# Edits to a minibinder against a putative pterin-4-alpha-carbinolamine dehydratase

The target was a putative pterin-4-alpha-carbinolamine dehydratase from a Microthrixaceae bacterium.

Target sequence: MNDSTDASPEEAPRRERLSDDDLRSWAADHHPWAVGTGSDRLLREYRFESFGAAMRFMAKVAPVADELDHHPKWENVHDRVAVELSTHDRGGVTELDLELARAMDRAAHEVEIGKCPLPAPVPLR

Starting binder: YRRLSWVEMFYKMFRENEKFQKEFEKFLEKSKKNPEKLEEYFEEFLEKMEKEYEKNPFRFRFY

Backbone model:
């Protein structure tokens, strides 16, 4: 990816709020993610085969969220995980939210095909 | 890395349900003693909690 045409370098790691049009375009390409009322958050619900599958999903996402220093607001009810993504200090959705959304979609796919082992624990020492 | 990100998340998640809390703590203790059996112990934990869900559905929320 080349972005040498801009005079300003990337000053923040994708923390700029997306325009409403860009957000809606992204959601249209990433069904079933939906833009919340007010265009300030992304919403999705994942449905799994079991509570165990839902837990493996959340366990897979947690270290990614930690690595990004950016965490979802989410709720688990048995085999379902409802997710809300936003960047509160920017009042809307940023590229970090999109990165997390894509990582969540990939984790969910891995659970569906049976290839989502529990992440290794931190070293004991 | 003094604590596991996903382990810490679930520990907080289960504090509101005594059955889940106790079983998760057993899972953590077993896994600490025999880390190579992490997946086996997790599946044992999940089997117990799945049975509990069938009897008494409950909800976990994260902020």
């Amino acid at each position: 990816m080349n972005d040498s045409t801009d005079a300003s370098p990337e000053e923040a790691p994708r923390r700029e709020r997306l325009s409403d049009d860009d957000l809606r375009s992204w959601a249209a390409d990433h069904h079933p993610w939906a833009v919340g009322t007010g265009s300030d958050r992304l919403l999705r619900e994942y449905r799994f085969e079991s509570f165990g599958a839902a837990m493996r999903f959340m366990a897979k996402v947690a270290p990614v969220a930690d690595e990004l220093d950016h965490h979802p607001k989410w709720e688990n009810v048995h085999d379902r995980v409802a997710v809300e993504l936003s960047t509160h200090d920017r009042g809307g959705v940023t590229e970090l939210d999109l990165e997390l959304a894509r990582a969540m979609d990939r984790a969910a796919h891995e659970v569906e095909i049976g290839k989502c082992p529990l992440p290794a624990p931190v070293p004991l020492r | 890395y003094r604590r596991l990100s996903w382990v810490e998340m679930f520990y907080k998640m289960f504090r509101e349900n005594e059955k889940f809390q106790k079983e998760f703590e057993k899972f953590l203790e077993k896994s600490k003693k025999n880390p190579e059996k992490l997946e086996e112990y997790f599946e044992e934990f999940l089997e117990k909690m799945e049975k509990e869900y069938e009897k008494n559905p409950f909800r976990f929320r994260f902020y």

All structures and outcomes were computed, and none was measured in a laboratory.

## 1. Glu43Asp + Tyr53Asp

Glu43Asp + Tyr53Asp was predicted to be unfavorable for binding, and the starting design remained the parent. Both edits lay in the binder's third helix. Asp43 kept the salt bridge to target Arg56. Asp53 replaced a ring resting on target His78, hydrogen-bonded to that histidine and touched target Phe51. Binder Glu50, however, lost its contacts with His78, so the new bond may merely have displaced an existing one.

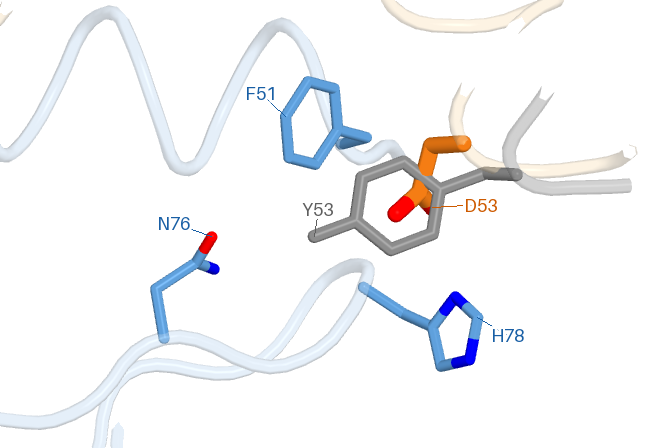
Tyr53Asp is shown near target Phe51, Asn76 and His78, with the old side chain gray, the new one orange and target residues blue. The close-ups each come from a single predicted structure, whose polar contacts are dashed; the discussion ignores those that don't recur across predictions.

## 2. Met9Phe + Phe62Gln

Engineered into the parent, Met9Phe + Phe62Gln tightened predicted binding, and this mutant became the new parent. In the first helix, Phe9 met the same target residues as methionine had: Met58, Ala62 and Trp74. In the binder's strand, Gln62 gave up contact with Met58, kept the backbone pairing with Trp74 and added a hydrogen bond to it. A rigid ring may have filled the hydrophobic patch better while glutamine suited its edge, but the contributions were not separated.

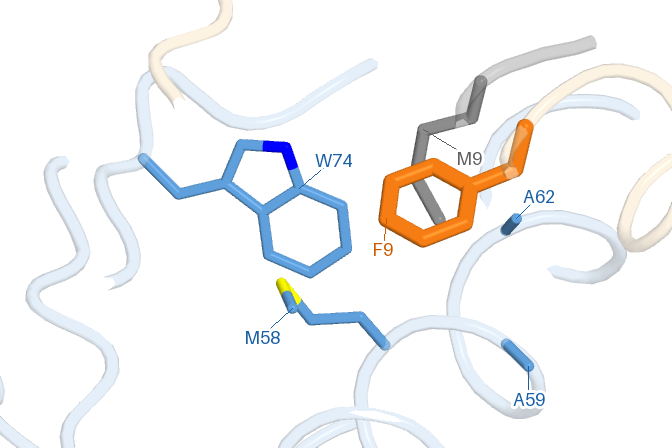
Met9Phe is shown with target Met58, Ala59, Ala62 and Trp74.

## 3. Met13Val + Glu39Val

The predicted affinity of Met13Val + Glu39Val fell below that of the parent, which was retained. In the first helix, the shorter Val13 only grazed target Met55, where methionine had packed. In the third, Glu39 had formed a salt bridge with target Arg56, touched Pro117 and hydrogen-bonded to the Leu118 backbone; valine made no lasting contact. Lost reach and lost charge were both plausible causes.

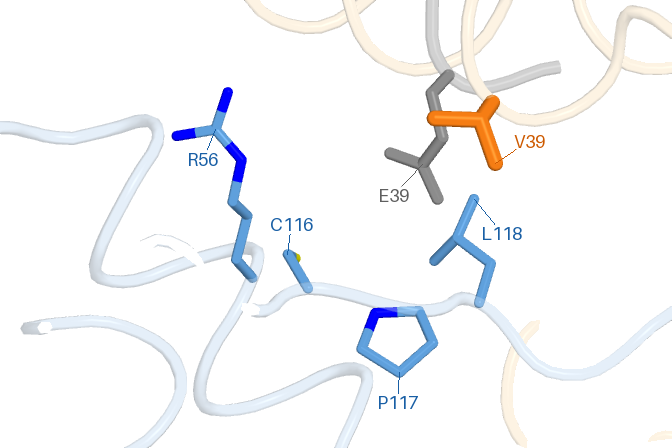
Glu39Val is shown with target Arg56, Cys116, Pro117 and Leu118.

## 4. Phe10His + Glu43Lys

With Phe10His + Glu43Lys, the binder was predicted to hold the target far less firmly, and the mutant was discarded. It could not be placed reliably on the target. In the parent, Phe10 of the first helix lay against target Met55 and Ala59, and Glu43 paired with target Arg56. A more polar ring on that greasy surface, or a positive charge facing arginine, could have been responsible.

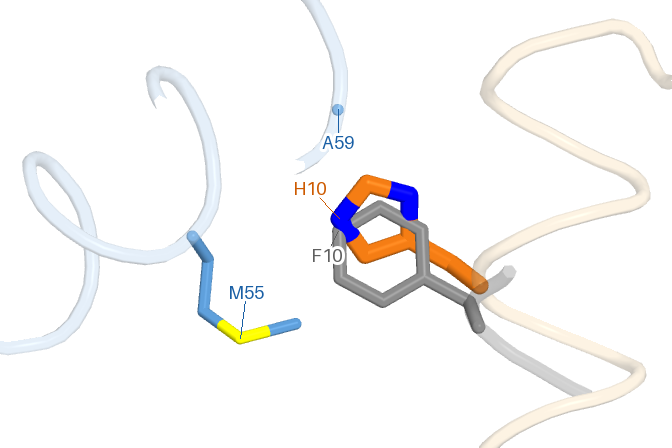
Phe10His is shown with target Met55 and Ala59.

## 5. Phe10Tyr + Phe60Tyr

The predicted effect of Phe10Tyr + Phe60Tyr was neutral, and the parent was unchanged. Tyr10 preserved the packing on target Met55 and Ala59 and added a hydrogen bond to the Met55 backbone. In the strand, Tyr60 kept the backbone pairing with target Asn76 and reached Trp74. Both sites appeared to tolerate a hydroxyl on the ring, although the extra contacts brought no net benefit.

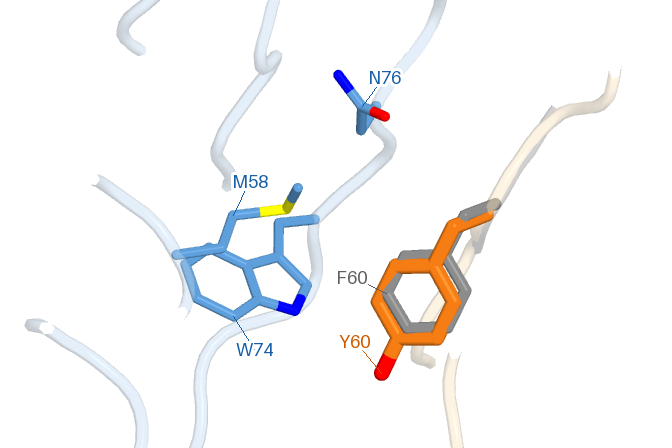
Phe60Tyr is shown with target Met58, Trp74 and Asn76.

## 6. Phe58Val + Arg61Tyr + Gln62Glu

Introducing Phe58Val + Arg61Tyr + Gln62Glu loosened predicted binding, so the parent was kept. Loop residue 58 was marginal to the interface in either form, and Glu62 reproduced glutamine's contacts with target Trp74. In the strand, Tyr61 hydrogen-bonded to target Lys73 and packed on Lys73 and Glu75, but could not replace arginine's salt bridge to Glu75. That loss was the most visible candidate, though the added negative charge at 62 may also have mattered.

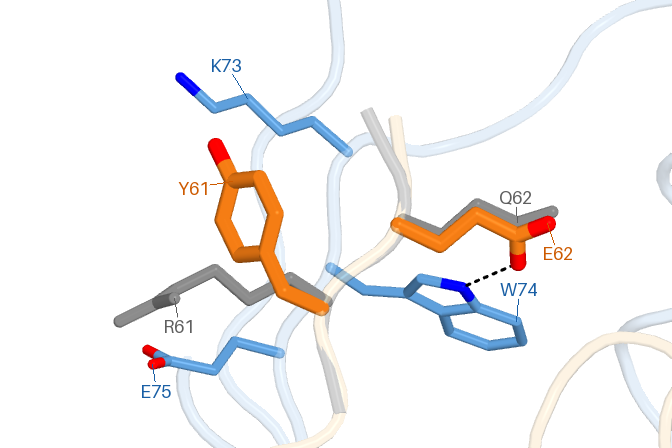
Gln62Glu and Arg61Tyr are shown with target Lys73, Trp74 and Glu75.

## 7. Arg2Lys + Trp6Gln + Glu8Arg

Arg2Lys + Trp6Gln + Glu8Arg raised the predicted affinity above the parent's and was carried forward. All three edits lay in the first helix. Lys2 touched target Pro63, whereas arginine had made no stable contact. Trp6 had spanned target Ala59, Leu118, Pro119 and Pro121, with a hydrogen bond to the Pro119 backbone; Gln6 instead bonded to the Ala59 backbone and packed on Pro63. Arg8 turned a like-charge encounter with target Asp66 into a salt bridge. This reversal offered an attractive explanation, but it was not tested alone.

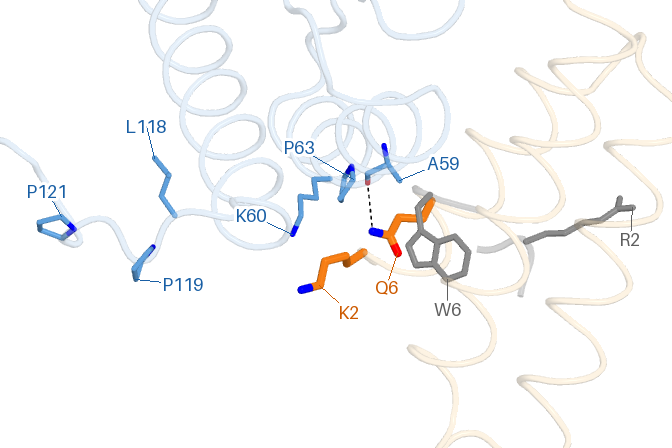
Trp6Gln and Arg2Lys are shown with target Ala59, Lys60, Pro63, Leu118, Pro119 and Pro121.

## 8. Ser31Phe

With Ser31Phe, the modelled binder held the target about as firmly, and the edit was not adopted. Neither side chain made steady contact from this site in the second helix, consistent with its having little role in recognition.

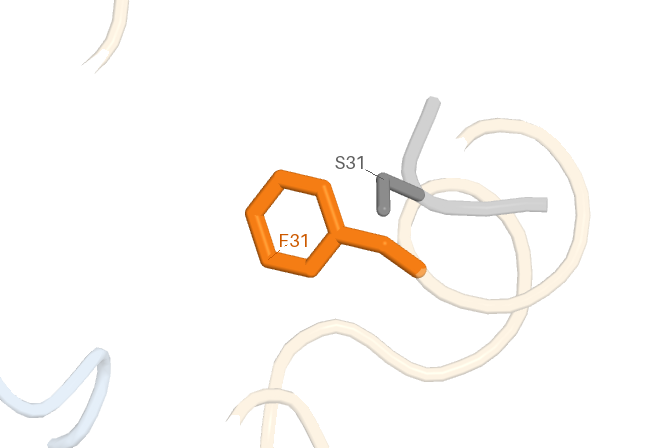
Ser31Phe is shown, with no target residue near enough to be drawn.

## 9. Glu43Phe + Glu50Met + Phe60Leu

Glu43Phe + Glu50Met + Phe60Leu was computed to be strongly unfavorable and was dropped. No dependable bound arrangement emerged. In the parent's third helix, Glu43 formed salt bridges with target Arg56 and Lys115, and Glu50 hydrogen-bonded to the backbone of target Phe51 and Gly52. Strand residue Phe60 packed on target Met58 and Asn76. Hydrophobic replacements could not supply either glutamate's polar interactions, and leucine offered less surface than phenylalanine, leaving several possible causes.

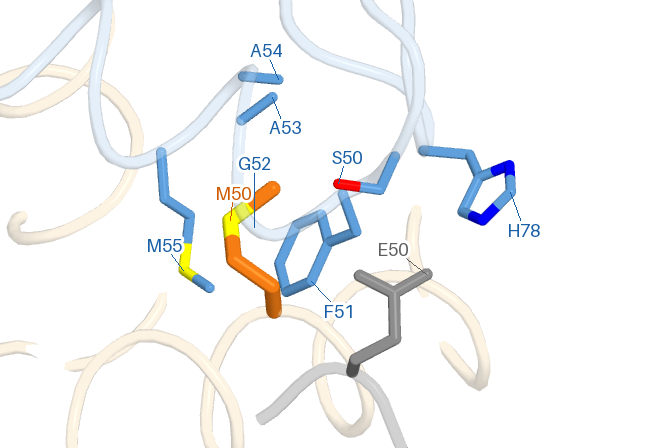
Glu50Met, with the mutant laid onto the parent's pose, is shown near target residues Ser50 to Met55 and His78.

## 10. Met49Ala + Gln62Leu

Built into the parent, Met49Ala + Gln62Leu weakened predicted binding and was not retained. Met49, in the third helix, had packed on target Phe51 and Met55, which alanine scarcely reached. Leu62 kept the backbone pairing and packing with target Trp74. The lost hydrophobic contact was conspicuous, but this pair could not show which edit mattered.

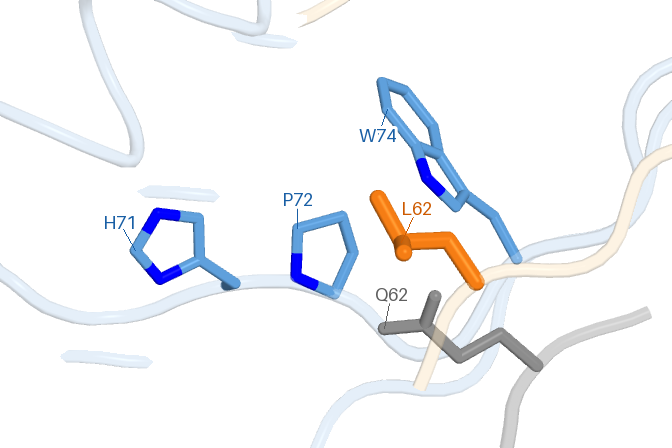
Gln62Leu is shown with target His71, Pro72 and Trp74.

## 11. Phe9Tyr + Arg61His

The predicted affinity of Phe9Tyr + Arg61His sank far below the parent's, and the mutant was set aside. Its position on the target was uncertain. Tyrosine would have brought a hydroxyl toward the patch formed by target Met58, Ala62 and Trp74, where Phe9 had packed. Histidine, shorter and mostly uncharged, was unlikely to sustain the salt bridge from binder Arg61 to target Glu75. Either change could have contributed.

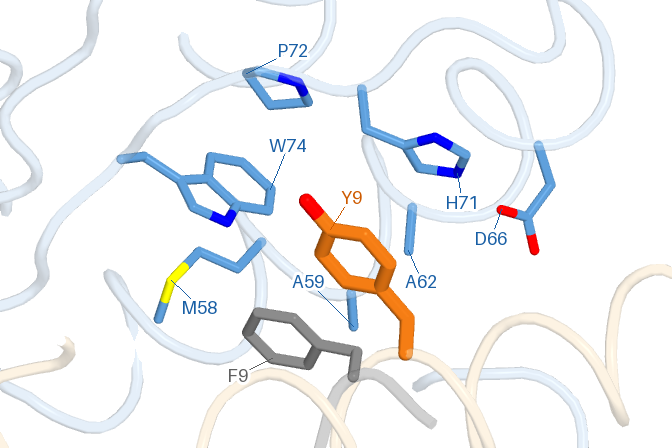
Phe9Tyr is shown with target Met58, Ala59, Ala62, Asp66, His71, Pro72 and Trp74.

## 12. Glu50Met

With Glu50Met alone, the binder was expected to hold the target much less firmly, and the parent stood. Methionine packed on target Phe51 and Gly52 but lost both backbone hydrogen bonds. These residues begin a target helix, where exposed backbone NH groups favor an acceptor such as a carboxylate. Packing apparently could not replace that cap, and this edit may have accounted for much of the loss in mutant 9.

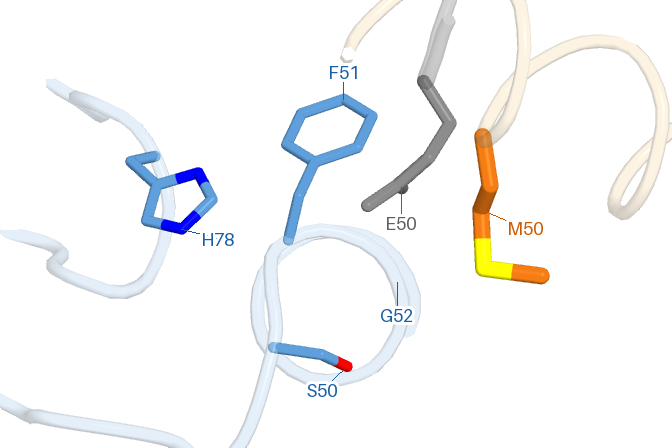
Glu50Met is shown with target Ser50, Phe51, Gly52 and His78.

## 13. Lys2Leu + Phe42Trp + Met49Leu

The prediction for Lys2Leu + Phe42Trp + Met49Leu was strongly unfavorable, and the edits were rejected. Residue 2 moved from target Pro63 to Leu118. In the third helix, Trp42 kept contact with target Arg56 and added Leu118, while Leu49 retained target Phe51 but lost Met55. The larger ring or the branched leucine may have fitted poorly, but the contacts did not explain so large a decline.

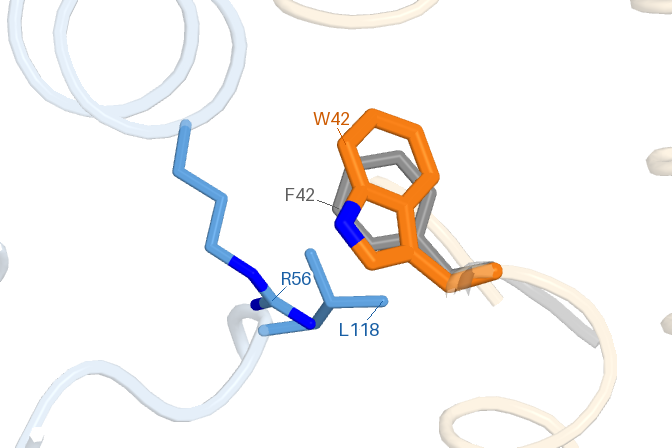
Phe42Trp, with the parent laid onto the mutant's pose, is shown near target Arg56 and Leu118.

## 14. Tyr53Phe + Tyr63Trp

Placed in the parent, Tyr53Phe + Tyr63Trp greatly loosened predicted binding and was discarded. The terminal Trp63 rested on target Lys73, as tyrosine had. Phe53 still touched target His78 but lost the hydrogen bond to its backbone and the packing on Phe51. Binder Glu50 also lost its bonds to target Phe51 and Gly52. The Tyr53 hydroxyl may therefore have anchored this end of the third helix, although it was not removed in isolation.

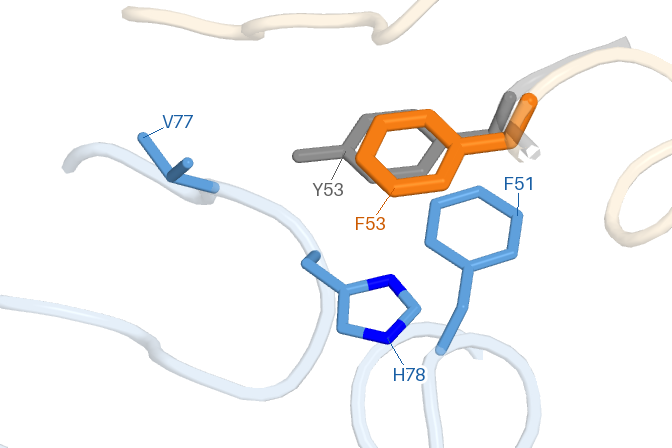
Tyr53Phe is shown with target Phe51, Val77 and His78.

## 15. Gln62Leu

The predicted affinity of Gln62Leu fell below that of the parent, which was kept. Leucine preserved the backbone pairing and packing with target Trp74, so local contacts offered little explanation. Elsewhere, binder Met13 and Glu50 lost interactions with target Phe51, and binder Phe14 left target Met55, suggesting a shift in seating. This edit alone could thus have explained the decline in mutant 10.

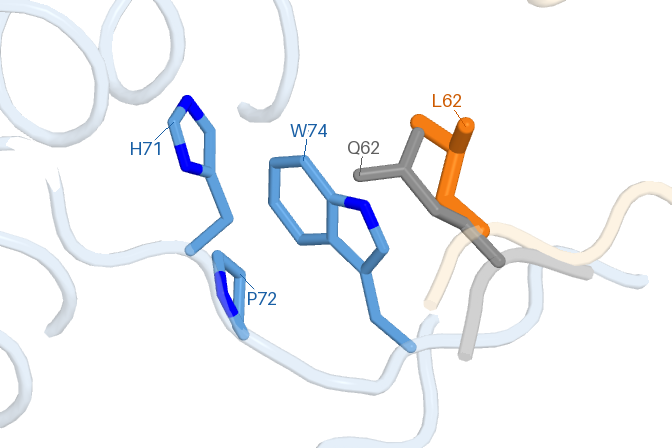
Gln62Leu is shown beside target His71, Pro72 and Trp74.

## 16. Ser5Tyr

With Ser5Tyr, the modelled binder held the target far less firmly, and the edit was dropped. In the first helix, tyrosine still touched target Pro63 and Asp66 but lost serine's hydrogen bond to Asp66. Binder Phe9 also lost target Trp74 and gained Ala59. The bulky ring may have both removed a polar anchor and displaced the helix.

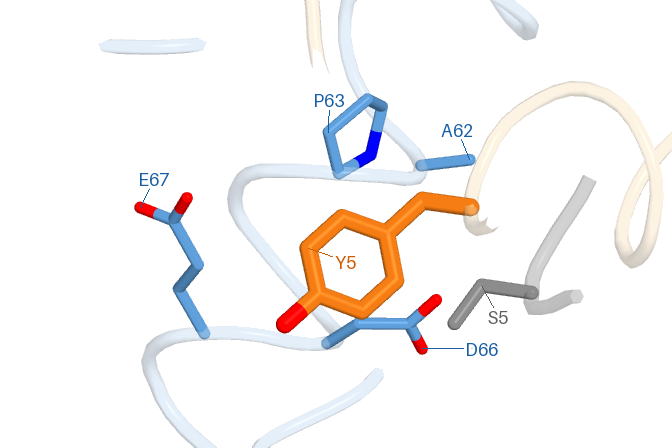
Ser5Tyr is shown with target Ala62, Pro63, Asp66 and Glu67.

## 17. Glu50Asp

Glu50Asp was predicted to be favorable, and this mutant became the parent. Aspartate kept both hydrogen bonds to the backbone of target Phe51 and Gly52 while giving up the packing on Phe51. Together with Glu50Met, this suggested that the hydrogen bonds mattered more than packing here. The shorter, less flexible side chain may have capped the target helix more precisely.

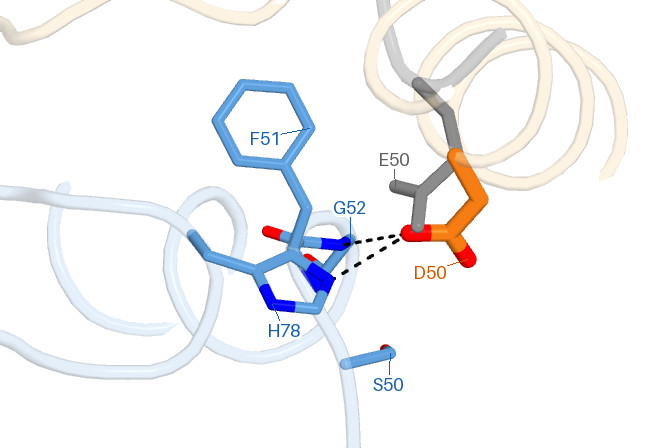
Glu50Asp is shown with target Ser50, Phe51, Gly52 and His78.

## 18. Val7Ile

Engineered into the parent, Val7Ile left predicted binding about the same and was not carried forward. Neither residue made persistent contact from this first-helix position, so the extra methyl group probably had little to act on.

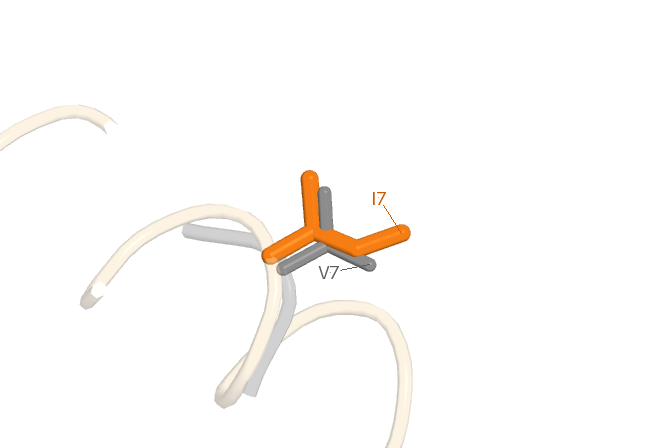
Val7Ile is shown, with no target residue close enough to appear.

## Final design

The best design was mutant 17, carrying Arg2Lys + Trp6Gln + Glu8Arg + Met9Phe + Glu50Asp + Phe62Gln. It was predicted to bind far better than the starting design, with a confidently modelled interface.

Final binder: YKRLSQVRFFYKMFRENEKFQKEFEKFLEKSKKNPEKLEEYFEEFLEKMDKEYEKNPFRFRQY

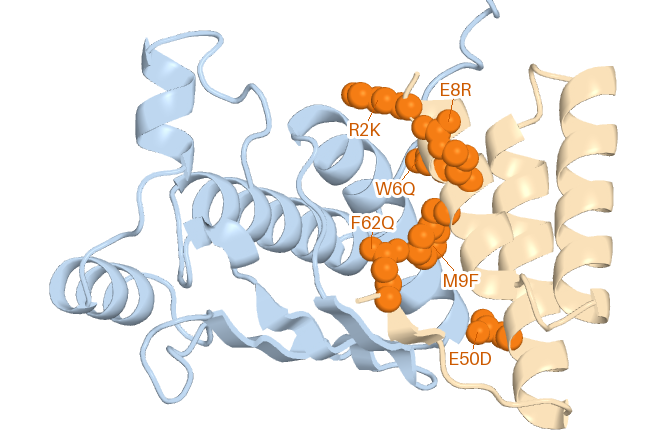
The final complex is shown with the target pale blue, the binder pale orange and the side chains that differ from the start as orange spheres.

## What the predictions favored

The predictions favored a hydrophobic center held by polar anchors. Binder Phe9, Phe10, Met13, Phe14, Leu46 and Met49 covered the surface formed by target Phe51, Met55, Met58, Ala59, Ala62 and Trp74. Mutants that shortened binder residue 13 or 49 fared worse, always alongside other edits, whereas tyrosine was tolerated at 10 and 60.

The clearest preferences came from single edits. Binder position 50 favored a carboxylate, aspartate over glutamate, against the backbone of target Phe51 and Gly52. Position 5 favored a small hydrogen-bonding serine over tyrosine beside target Asp66. Position 62 favored glutamine over leucine, within a strand whose backbone paired with target Trp74 and Asn76.

Combined edits gave less direct support for keeping binder Tyr53 against target His78 and for matching charges: Arg8 with target Asp66, Glu39 and Glu43 with target Arg56, and Arg61 with target Glu75. The predictions argued against trading these polar anchors for hydrophobic bulk, and showed no gain from enlarging binder residue 7 or 31, which made no steady contact with the target.